A phenylalanine on one strand of the target, a CRISPR-associated protein of the Csx3 family, offered an aromatic surface amid proline-bearing loops. An 80-residue minibinder lay across this site with its first helix, which supplied all its contacts.

Target sequence: MTTYKIELEGDVMKVNFGEPAQNDQIVRDVAARLEEMTETGELKGGVLLKINGPASLPVACVLTHKVAHIYGAISVFDPKIGKYVICITHNPAYKVGDLID

Starting binder: SEEEKDEKDKAEYDQIFIMFEYYYDGLDEDEEAEKLKKDFKSIYKDLKKNNRKFSEKEKTKKTKRMREIIEKVKEKLANQ

Predicted complex (target, then binder):
């Protein structure tokens, strides 16, 4: 049973809700899934991660927290702006709030 | 339990609502977009308020309609 779907295609992490559950279960499942992806080598880190898809606030928090230490910067797609917004950065080339494609 | 089922149903409806808002936020406003929003929110509000009154078949039909509206929003957004 998959309560939240995560697929990494290059530097884009595509995310979406799966089987219905309350956020406490989804948060636990996301944490476990990301740990598994790290252990198998599917989630390798890099300069920048682009997260694209819907999430509740608790899910967005656990998602970004789990990947923040293995990427130089984390960005999240904003459909209204039509661009990714830098939310977390350890790289001086990116500032929080920067818009990228 | 019936309370657990009701809570799980409402969690689903809230997830569908988040999905709708995510895509709708990118959509240019026009008459069609306003109709999609109105239709979606009408179904969502009805499910949230009256969930225990609906059969499983009725709930499935209503959530399917909400998901169909989301697909129309996504299609419209892709054509902008």

Binder residues Q15, I18 and M19 gathered around that phenylalanine, F17, and Q15 also hydrogen-bonded to the backbone of target A21. All structures and outcomes described here were computed, and none was confirmed by experiment.

## Step 1: Y22F

Binder Y22 rested against target G53, P54 and P79, forming hydrogen bonds to N52 and the G53 backbone. When Y22F was introduced, the predicted complex was tighter, and the mutation was kept. The ring retained its packing without the hydrogen bonds, which perhaps had not repaid the cost of stripping water from the hydroxyl.

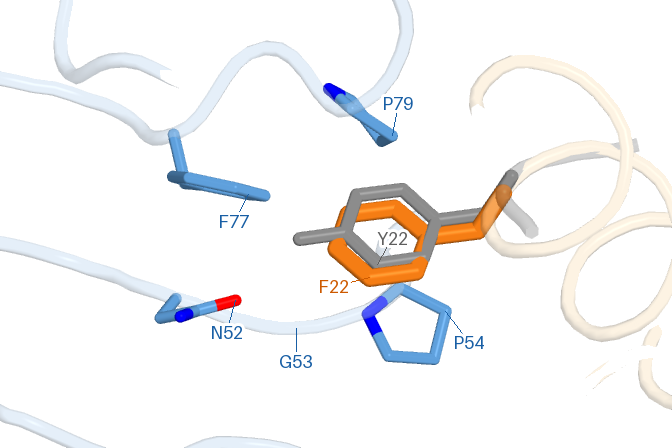
Y22F, with the old side chain in gray, the new one in orange, and target N52, G53, P54, F77 and P79 in blue. Only one of the repeated predictions is pictured each time, with dashes for its possible hydrogen bonds; the text follows the consensus of the predictions, so the two can differ.

## Step 2: K8L

Binder K8 only grazed target P20. Modelling K8L suggested better binding, and it was carried forward. Leucine settled against both P20 and A21, nonpolar loop residues that probably suited a hydrocarbon side chain better than a flexible, charged one.

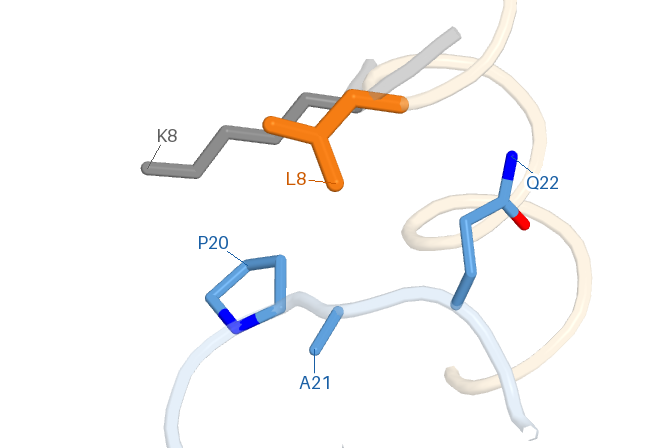
K8L beside target P20, A21 and Q22.

## Step 3: L8W

L8W replaced the leucine lying on target P20 and A21. Introduced into the binder, it lowered the predicted affinity, so leucine stayed. Tryptophan reached A21 but lost P20, suggesting that its double ring fitted this loop less well.

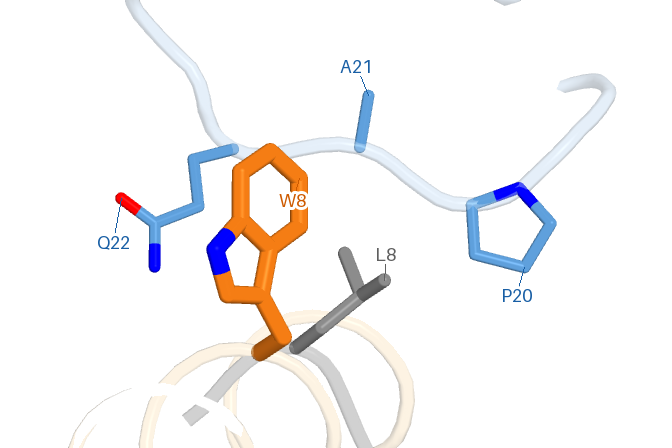
L8W beside target P20, A21 and Q22.

## Step 4: E7P+F22L

Binder E7 brushed target Q22, while F22 covered G53, P54 and P79. Once E7P+F22L was introduced, the design became a far weaker binder in the prediction and was set aside. P7 had no lasting target contact, and L22 lost G53. Proline may have disturbed the helix and leucine may have left a gap, but this step could not separate their effects.

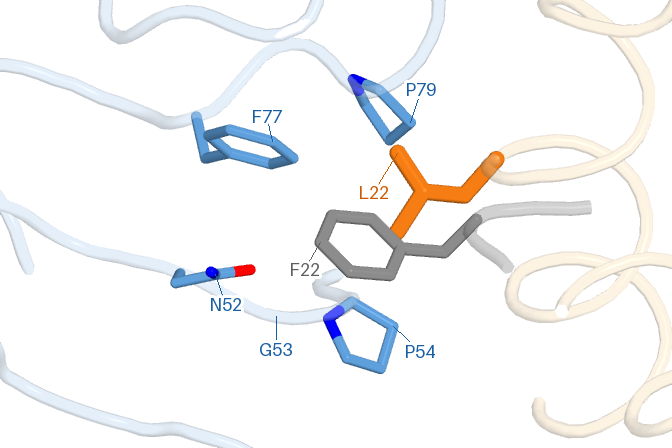
F22L among target N52, G53, P54, F77 and P79.

## Step 5: F22Y+L47G

Binder F22 lay on target G53, P54 and P79, whereas L47, in the second helix, had no regular partner on the target. With F22Y+L47G, the modelled complex was about as tight as that of the best design so far, and neither mutation was kept. Tyrosine restored the hydrogen bonds to N52 and G53, while G47 stayed off the interface. The contacts did not explain why tyrosine's earlier disadvantage disappeared, and the second mutation clouded the comparison.

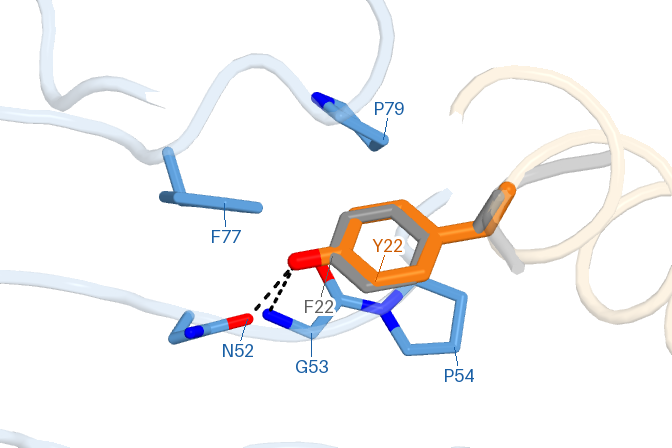
F22Y among target N52, G53, P54, F77 and P79.

## Step 6: F22L

F22L alone replaced the ring that met target G53, P54 and P79. The calculation suggested far poorer binding, so phenylalanine remained. Leucine held both prolines but lost G53, and a new contact between binder Y23 and target P79 did not compensate. Glycine leaves the backbone exposed, and a flat ring probably covered it better than a branched chain. This mutation was enough to account for a large loss like that in step 4.

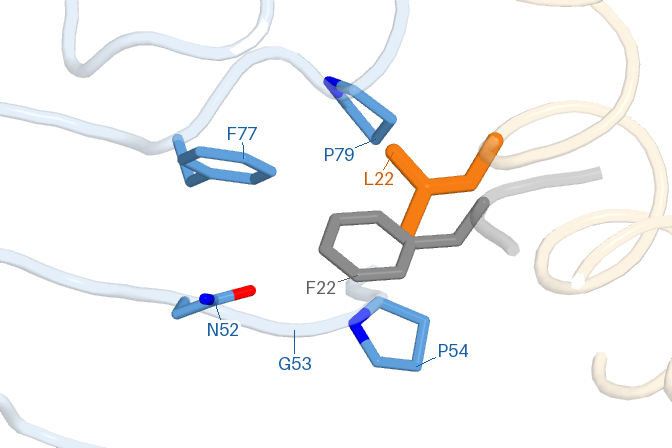
F22L with target N52, G53, P54, F77 and P79.

## Step 7: D25S

Binder D25 leaned on target P79 and K80. D25S left the predicted affinity essentially unchanged and was not retained. Serine scarcely reached either residue, implying that neither the aspartate's packing nor its charge contributed much.

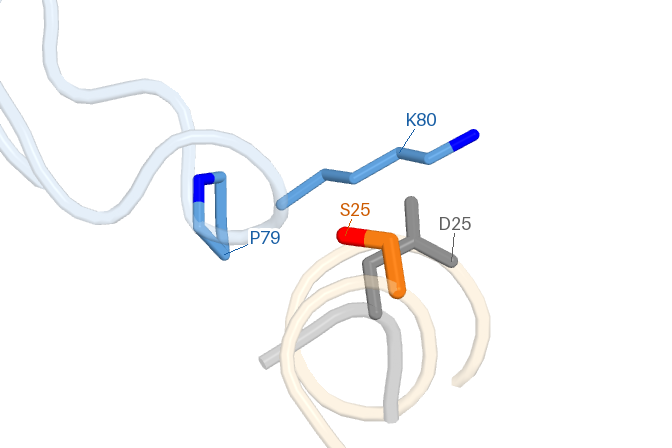
D25S beside target P79 and K80.

## Step 8: E7Q

Binder E7 made only glancing contact with target Q22. Once E7Q was introduced, the design was predicted to be neither a tighter nor a weaker binder, and E7 stayed. Glutamine touched Q22 just as lightly, so charge seemed unimportant at this edge.

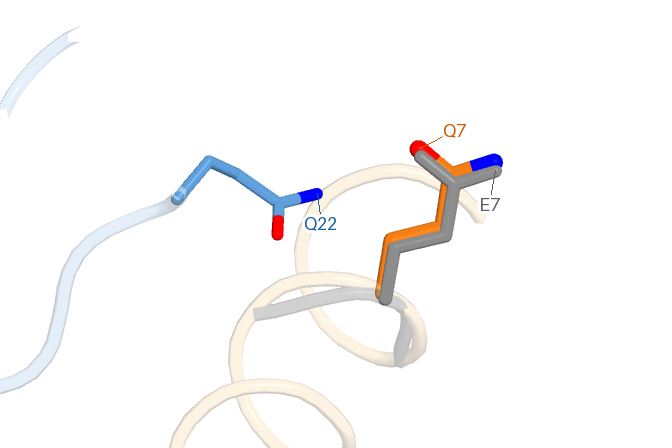
E7Q beside target Q22.

## Step 9: E7D+L8F

Binder E7 skimmed target Q22, and L8 sat against P20 and A21. When E7D+L8F was introduced, the computed complex was tighter, making this the best design so far. D7 remained marginal, and F8 kept both of leucine's partners. Elsewhere, binder A11 now met target Q22, and binder Y23 hydrogen-bonded to target N16. An aromatic face against proline was a plausible source of the gain, although neither mutation was tested alone.

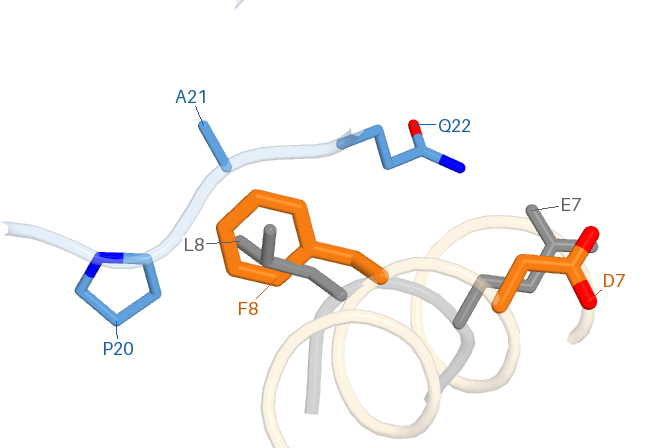
E7D+L8F beside target P20, A21 and Q22.

## Step 10: A11L

The methyl group of binder A11 nestled against target Q22. Modelling A11L suggested much poorer binding, and alanine was retained. Leucine reached A21 as well as Q22, and binder Y23 gained target P54 but lost its hydrogen bond to N16. Binder F8 also parted from target A21, and binder I18 from target S56. Such scattered losses suggested that the added bulk had shifted the helix.

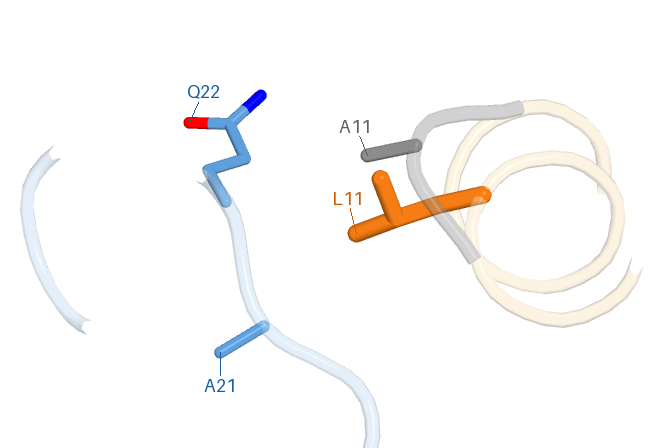
A11L beside target A21 and Q22.

## Step 11: F22N

In the best design so far, F22 contacted target N52, G53, P54, F77 and P79. Introduced into the binder, F22N severely compromised the predicted affinity and was discarded. No reliable bound arrangement emerged, so new contacts could not be assigned. A small polar amide presumably could not fill this largely nonpolar patch.

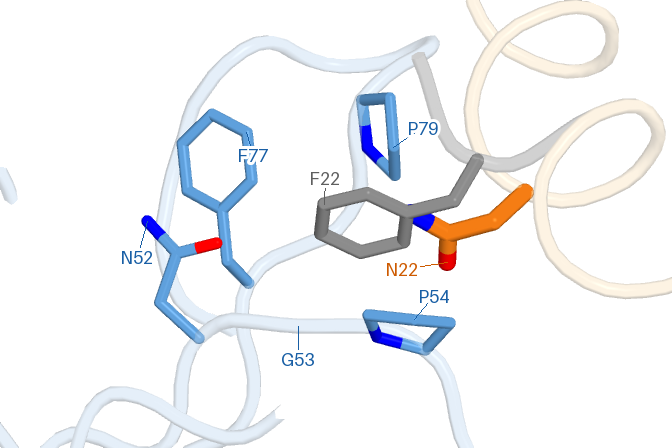
F22N with target N52, G53, P54, F77 and P79.

## Step 12: D7N

Binder D7 lay just within reach of target Q22. With D7N in place, the binder was expected to hold about as tightly as before, and D7 stayed. Asparagine made the same faint contact, again suggesting that a negative charge was dispensable here.

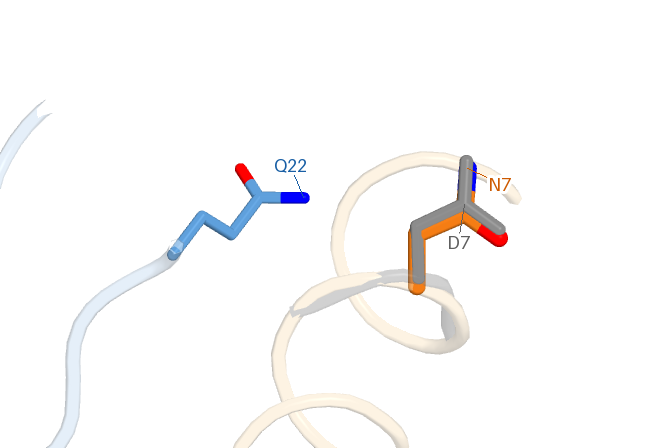
D7N beside target Q22.

## Step 13: E12M

Binder E12 rested on target P20. When E12M was introduced, the predicted complex was weaker, so glutamate was kept. Methionine also rested on P20, leaving the loss unexplained by the contacts. Glutamate may have better suited a position partly open to water.

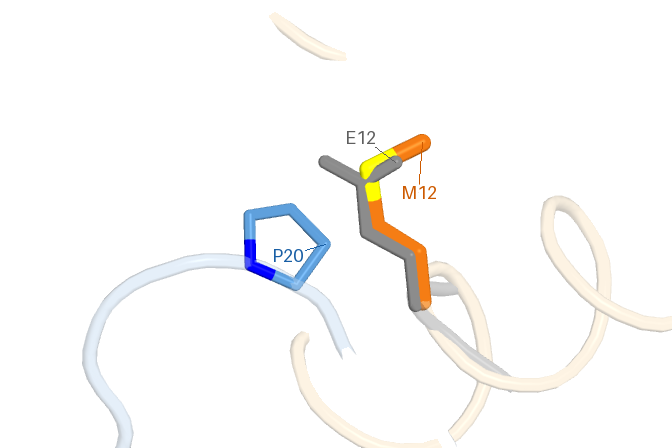
E12M beside target P20.

## Step 14: I18L

Binder I18 pressed against target F17 and S56. The calculation for I18L suggested roughly unchanged binding, and isoleucine remained. Leucine kept both partners, so a similar nonpolar volume apparently served despite the different branching.

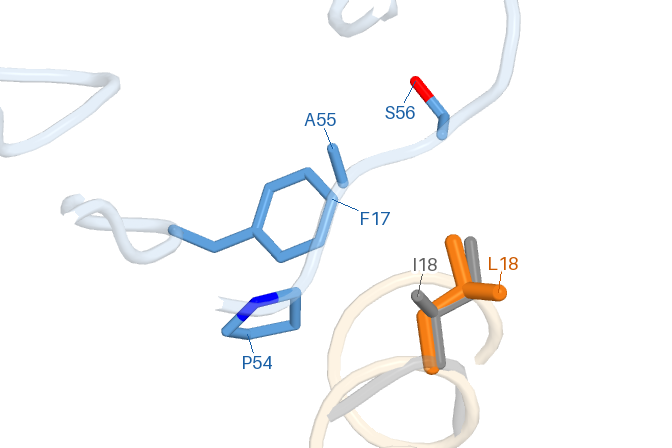
I18L among target F17, P54, A55 and S56.

## Step 15: D25Y

Binder D25 adjoined target P79 and K80. D25Y gave a greatly reduced computed affinity and was dropped. Tyrosine touched the same residues, but binder A11 lost target Q22, and binder Y23 lost its hydrogen bond to target N16. Accommodating the large ring may have unseated the helix.

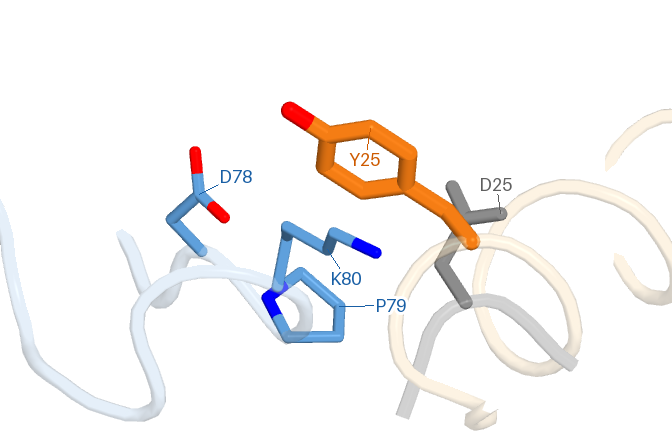
D25Y beside target D78, P79 and K80.

## Step 16: F8K

Binder F8 covered target P20 and A21. Once F8K restored the original lysine, the design became a weaker binder in the prediction, and F8 stayed. Lysine made no persistent target contact, and binder D25 lost target K80. This supported the inference that the loop around P20 favored a nonpolar partner.

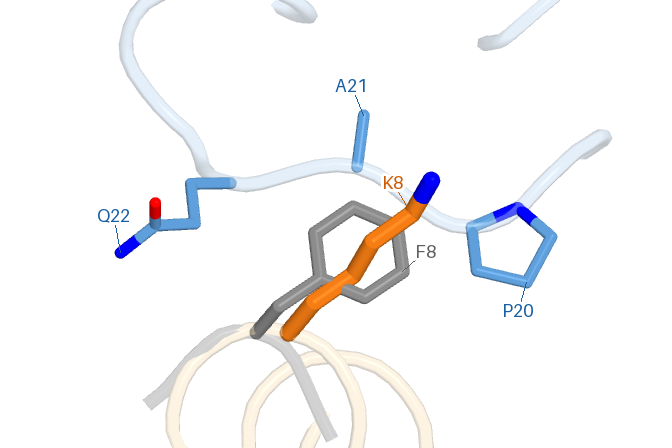
F8K beside target P20, A21 and Q22.

## The final design and the target's preferences

The best design overall carried E7D+K8F+Y22F relative to the start. It was predicted to bind far better, with a confidently modelled interface.

Final binder: SEEEKDDFDKAEYDQIFIMFEFYYDGLDEDEEAEKLKKDFKSIYKDLKKNNRKFSEKEKTKKTKRMREIIEKVKEKLANQ

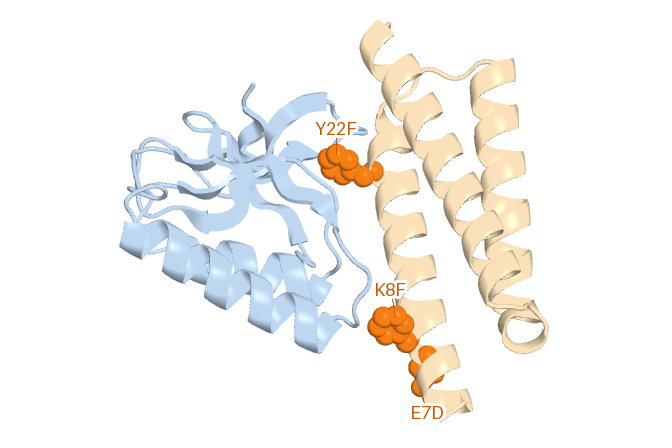
The final complex, with the target in pale blue, the binder in pale orange, and side chains that differ from the start as orange spheres.

The predictions favored a single helix anchored on the target's proline-bearing loops. Binder position 22 needed an aromatic ring over target G53, P54 and P79, with phenylalanine ahead of tyrosine in the only direct comparison. Position 8 called for phenylalanine or leucine against target P20 and A21. Between these anchors, binder Q15, I18 and M19 surrounded target F17, with leucine also accepted at 18. Binder Y23 added a hydrogen bond to target N16, although, like Q15 and M19, it was never varied.

Elsewhere on the binder, the predictions favored a small alanine at 11, glutamate at 12 and a short polar side chain at 25, while position 7 accepted acids and amides alike. They argued against leucine or asparagine at 22, lysine or tryptophan at 8, and methionine at 12. They also strongly disfavored leucine at 11 and tyrosine at 25, where bulkier side chains touched the target but cost contacts elsewhere along the helix.